The target was a DUF1652 domain-containing protein from Pseudomonadota.

Target sequence: MSDQALTLDDAMQLVSEAFLPCGCVTSANPDDDSFSFTVMDGSGSEVLRVPNVSREEYSHAQHLGSVIEQARLEVEDKAQRLEPWTMPALDDDTGIPETPPNY

Starting nanobody: EVKLVESGGGLVQPGGSLRLSCAASGFTFSSAVMAWYRQTPGKQRDLVADILSDGSTYYGDSVKGRFTISRDNTKNTVYLQMNSLKPEDTAVYYCTARFTDSTTSSVGVISWGQGTQVTVSS

All structures and effects on binding described here were predicted computationally rather than measured.

Round 1 combined Y58V and F99Y. The binder's Y58 had rested against target S66 and hydrogen-bonded to E69, while F99 had no steady contact. The result was a large predicted loss. The variant could not be placed reliably on the target, and either substitution could have been responsible.

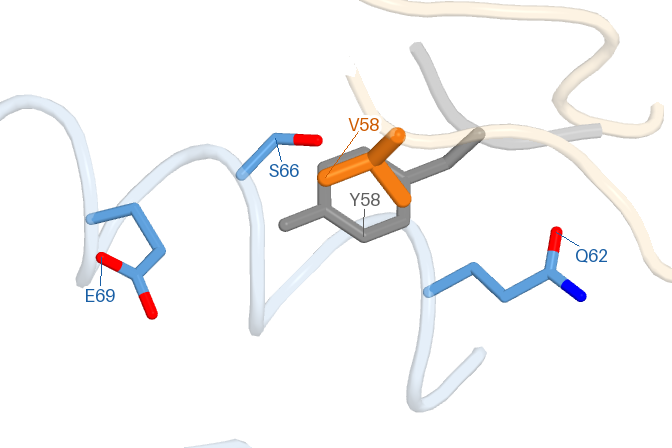
Y58V beside target Q62, S66 and E69, with the old side chain gray, the new one orange and target residues blue. These views use one predicted model apiece and draw its polar contacts as dashes; the text counts only contacts that most of the models share.

Round 2 tried V33W and R98Y. V33 had touched target Q70; R98 had formed a salt bridge with target E57, hydrogen-bonded to the N52 backbone and touched V67. The variant ranked far lower than the starting design. No dependable binding mode emerged, perhaps because tyrosine removed the charge pair or tryptophan crowded the helix.

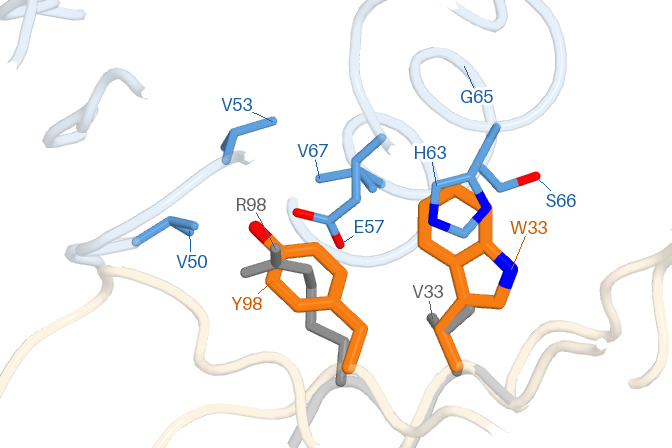
R98Y and V33W laid onto the earlier pose, near target E57, H63 and V67.

Round 3 paired Y58V with G108W. Y58 had contacted target S66 and E69, while G108, in CDR3, had only grazed target R49, V50 and P51. The pair was predicted to be beneficial and entered the working design. V58 met target Q62. W108 settled among target L48, V50, V67, Q70, A71 and E74, bonding backbone to backbone with R49. Filling this largely nonpolar groove between strand and helix plausibly helped, although neither substitution was tested alone.

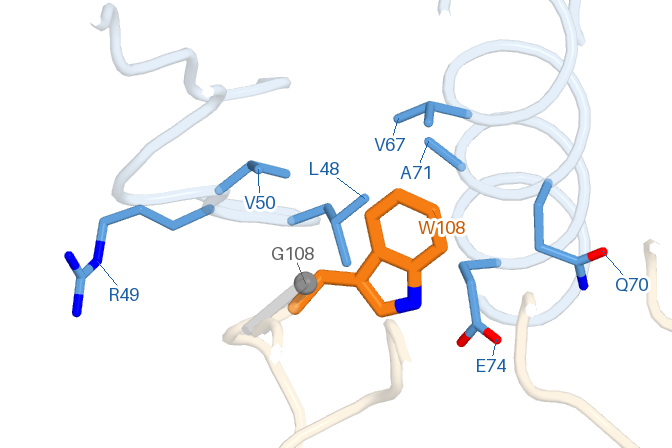
G108W with target L48, R49, V50, V67, Q70, A71 and E74.

Round 4 introduced D50L and S105E. D50 had hydrogen-bonded to target H63 and S66, and the S105 backbone to target K78. This variant was predicted to bind more weakly than the working design. E105 kept the backbone bond, but L50 only brushed S66, suggesting a cost for replacing a hydrogen-bond acceptor with hydrocarbon.

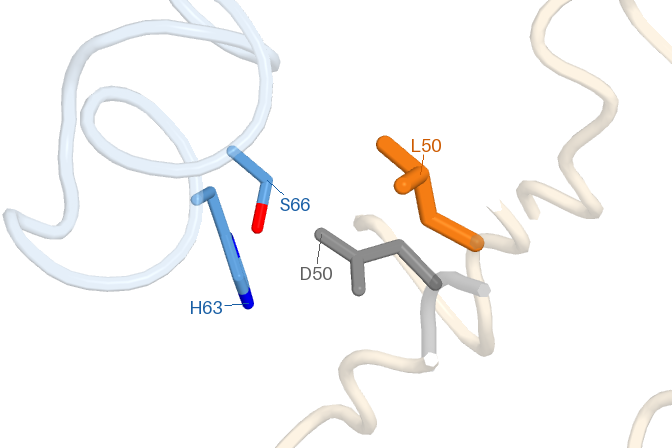
D50L beside target H63 and S66.

Round 5 made L52H and W108Y. L52 had leaned on target S66, and W108 had filled the groove. A large predicted loss followed. No reliable pose was found; the smaller, more polar tyrosine may have suited the groove poorly, though histidine could also have contributed.

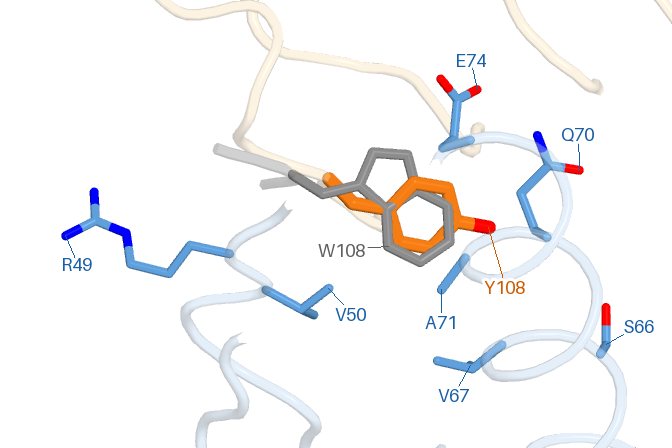
W108Y near target V50, V67, Q70 and E74.

In round 6, V33N and V107S replaced valines that had touched target Q70 and P51, respectively. They were predicted to be strongly deleterious. The binder's placement became uncertain, possibly because polar groups were costly to bury at these sites.

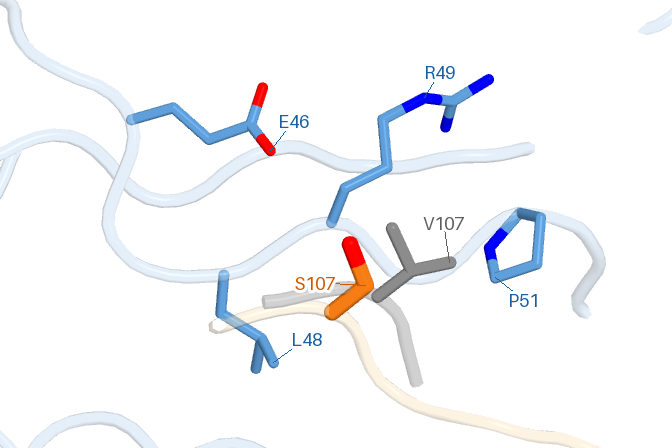
V107S with target E46, L48, R49 and P51.

Round 7 tested S53T and S106E. S53 had hydrogen-bonded to target Q70, and S106 to target E46 and the R49 backbone. The variant ranked lower. T53 preserved the bonds to Q70, although binder S31 lost its own. E106 kept only the backbone pairing, its carboxylate probably being a poor partner for the acidic E46.

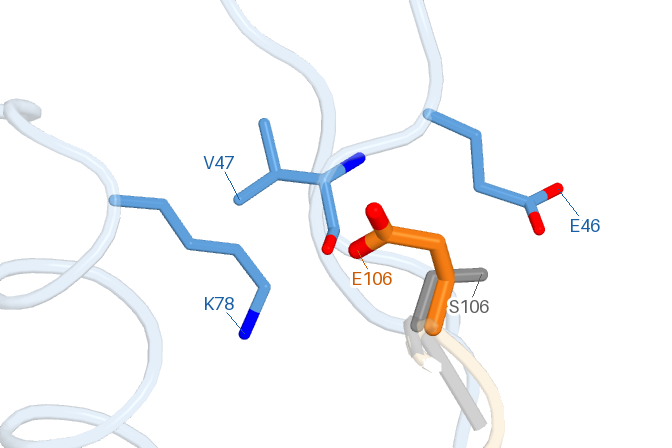
S106E near target E46, V47 and K78.

Round 8 brought S106D and V107L. S106 had bonded to target E46 and R49, and V107 had touched target P51. With a predicted gain, both joined the working design. L107 reached R49 as well as P51, and binder V109 also met P51. D106 kept the backbone bond but put negative charge near E46, so the added packing may have outweighed some repulsion.

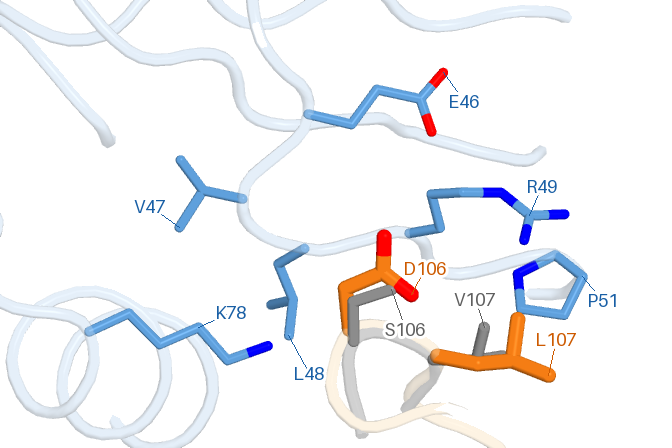
S106D and V107L with target E46, R49 and P51.

Round 9 combined L52K and V58D, at positions that had touched target S66 and Q62, respectively. Binding was predicted to be much weaker. There was no trustworthy pose to inspect, but partly burying new charges could have been expensive.

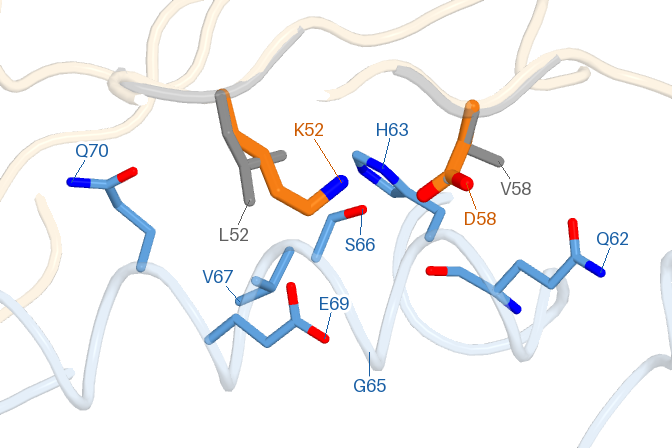
L52K and V58D laid onto the earlier pose, near target Q62, S66 and E69.

Round 10 made D106S, L107I and W108G. D106 had lain by target E46 and R49, L107 against target R49 and P51, and W108 in the groove. The variant ranked far lower. The pose shifted: I107 took over contacts with target L48, Q70, A71 and E74, while its two neighbours hardly engaged. Isoleucine apparently made an incomplete replacement for the broad indole ring.

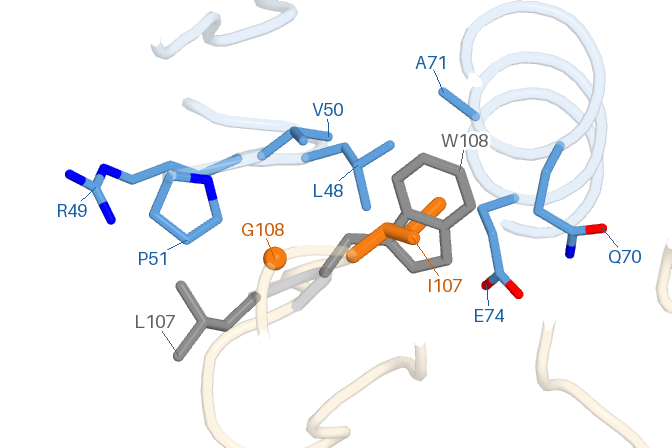
W108G and L107I among target L48, R49, V50, Q70, A71 and E74.

Round 11 tried Y59F and W108F. Y59 had no steady partner, whereas W108 had spanned the target's strand and helix. The predicted loss was large. In a shifted pose, F108 touched only target P51, binder S53 lost its bonds to target Q70, and F59 remained unengaged. An aromatic ring alone seemed insufficient to hold the groove.

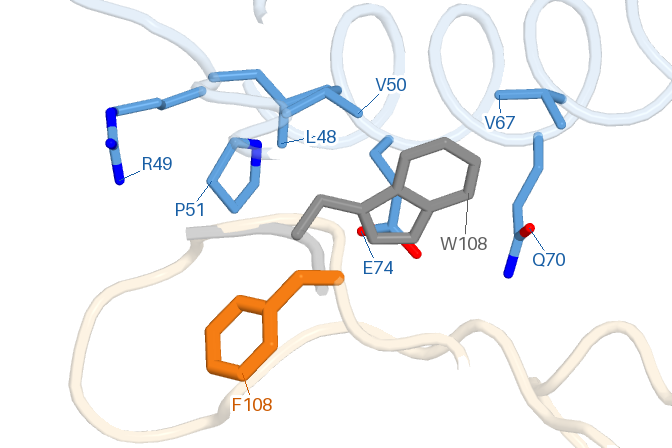
W108F near target V50, P51, V67 and Q70.

Round 12 introduced D50Q and V58Q. D50 had bonded to target H63 and S66, and V58 had rested on target Q62. Together they were predicted to be strongly deleterious. No convincing complex was modelled; the longer glutamines may have fitted poorly against the helix.

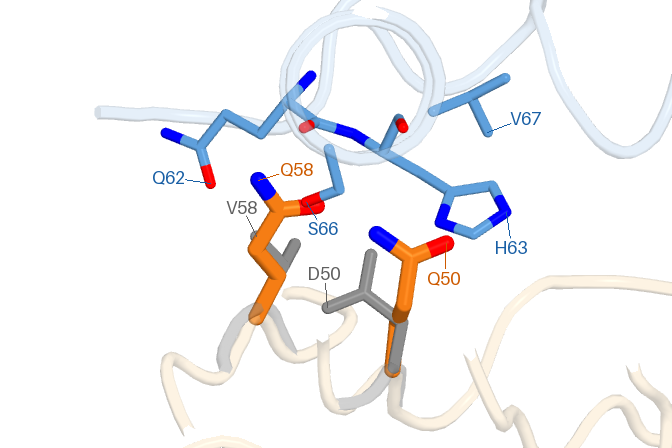
V58Q and D50Q laid onto the earlier pose, with target Q62, H63, S66 and V67.

Round 13 combined L52P, S105Q and D106S. L52 had touched target S66, the S105 backbone had bonded to target K78, and D106 had sat near target E46. The variant was predicted to bind more tightly and became the working design. S106 regained its hydrogen bond to E46, Q105 kept the backbone bond, and P52 made little contact. Relief of charge repulsion was a plausible reason, though the three effects were not separated.

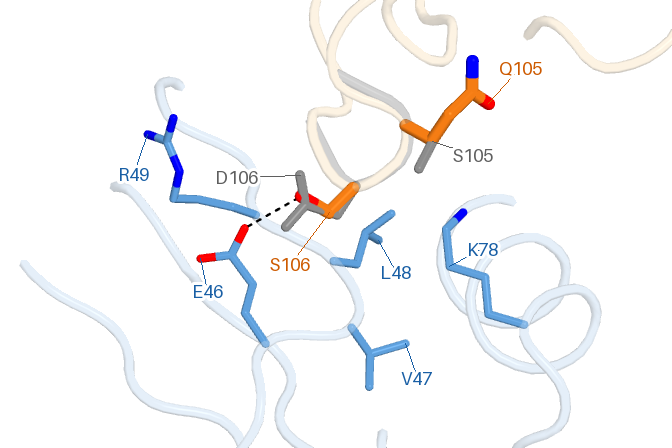
D106S and S105Q with target E46, R49 and K78.

In round 14, S53Y and S106Y replaced the serines bonded to target Q70 and E46. This gave a predicted loss. Y53 lay against target Q70 and L73, and Y106 against target R49, but the hydrogen bonds to Q70 and E46 were gone. The added surface apparently failed to compensate.

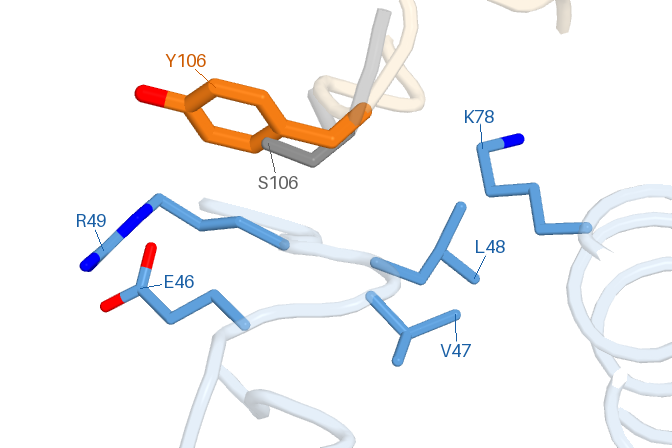
S106Y beside target E46, L48 and R49.

Round 15 tested P52L, T100Q and T104P. P52 had skimmed target S66 and Q70, T100 had hydrogen-bonded to target E74, and T104 had no regular contact. The trio ranked far lower. Its pose was uncertain; glutamine may have disrupted the E74 bond, or proline may have distorted CDR3.

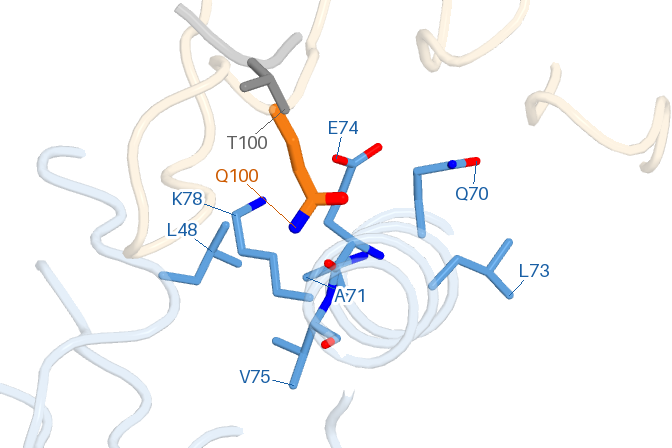
T100Q laid onto the earlier pose, near target Q70, E74 and K78.

Round 16 made Q105S and W108G. The Q105 backbone had bonded to target K78, and W108 had occupied the groove. Much weaker binding was predicted. Both new residues scarcely reached the target, and binder S106 lost its bonds to target E46 and R49, consistent with tryptophan anchoring the surrounding loop.

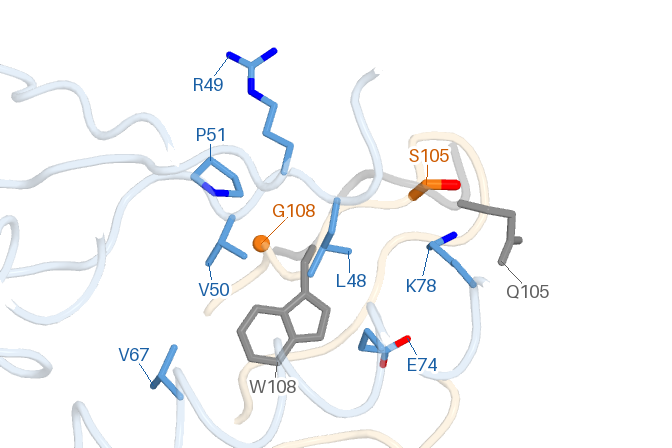
W108G and Q105S with target L48, V50, V67, E74 and K78.

Round 17 paired S31M and A35D in CDR1. The S31 backbone had bonded to target Q70, and A35 had lightly touched target H63. The pair brought a large predicted loss. Without a reliable pose, contacts could not explain it, although aspartate may have been hard to accommodate in alanine's small space.

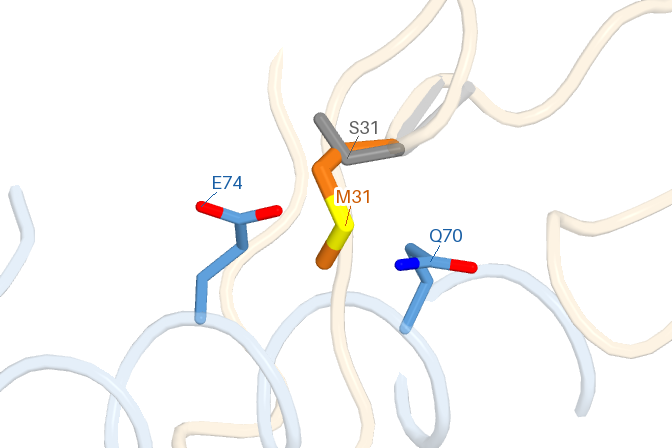
S31M laid onto the earlier pose, beside target Q70 and E74.

Round 18 tried V58Y and L107I. V58 had touched target Q62, and L107 target R49 and P51. The variant ranked far lower. Y58 hydrogen-bonded to target D3 and H60 and lay against H60, Q62 and H63. However, I107 kept only P51, and binder S106 and W108 lost target E46 and E74, respectively. A looser CDR3 may have outweighed the new contacts.

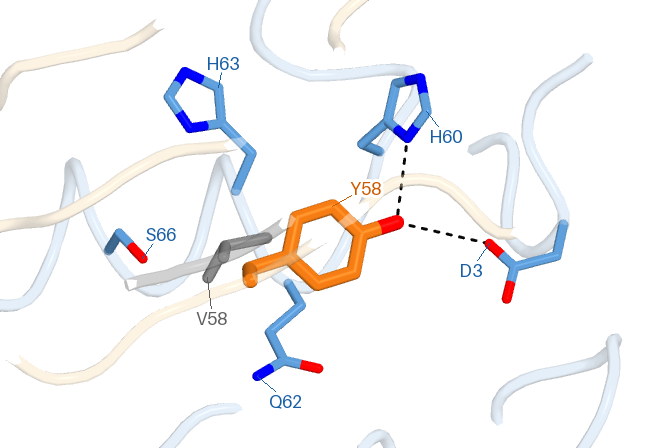
V58Y with target D3, H60, Q62, H63 and S66.

The best design came from round 13 and ranked far higher than the start. It carried L52P, Y58V, S105Q, V107L and G108W, with position 106 back to serine.

Final design: EVKLVESGGGLVQPGGSLRLSCAASGFTFSSAVMAWYRQTPGKQRDLVADIPSDGSTVYGDSVKGRFTISRDNTKNTVYLQMNSLKPEDTAVYYCTARFTDSTTQSLWVISWGQGTQVTVSS

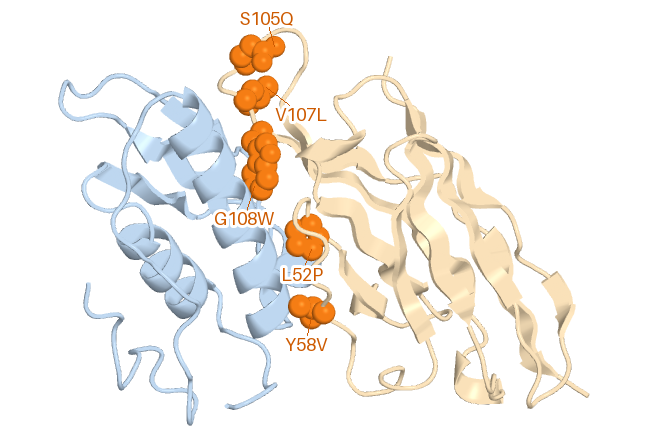
The final complex, with the target pale blue, the binder pale orange and side chains that differ from the start as orange spheres.

The predictions favored, most clearly, tryptophan at binder position 108, between the target's L48–V50 strand and V67–E74 helix segment. Every variant replacing it with tyrosine, phenylalanine or glycine ranked far lower, though each carried other substitutions. Beside it they favored leucine at 107 against target R49 and P51, and a small hydrogen-bond donor at 106 facing target E46.

Elsewhere, the favored binder retained polar partners: D50 for target H63 and S66, S53 for target Q70, R98 for target E57, and T100 for target E74. Compact valines at 33 and 58 covered target Q70 and Q62. With the caveat that substitutions always came in combination, the predictions argued against shrinking residue 108, trading short hydrogen-bonding side chains for bulky ones, and adding charge at binder positions 35, 52 or 58.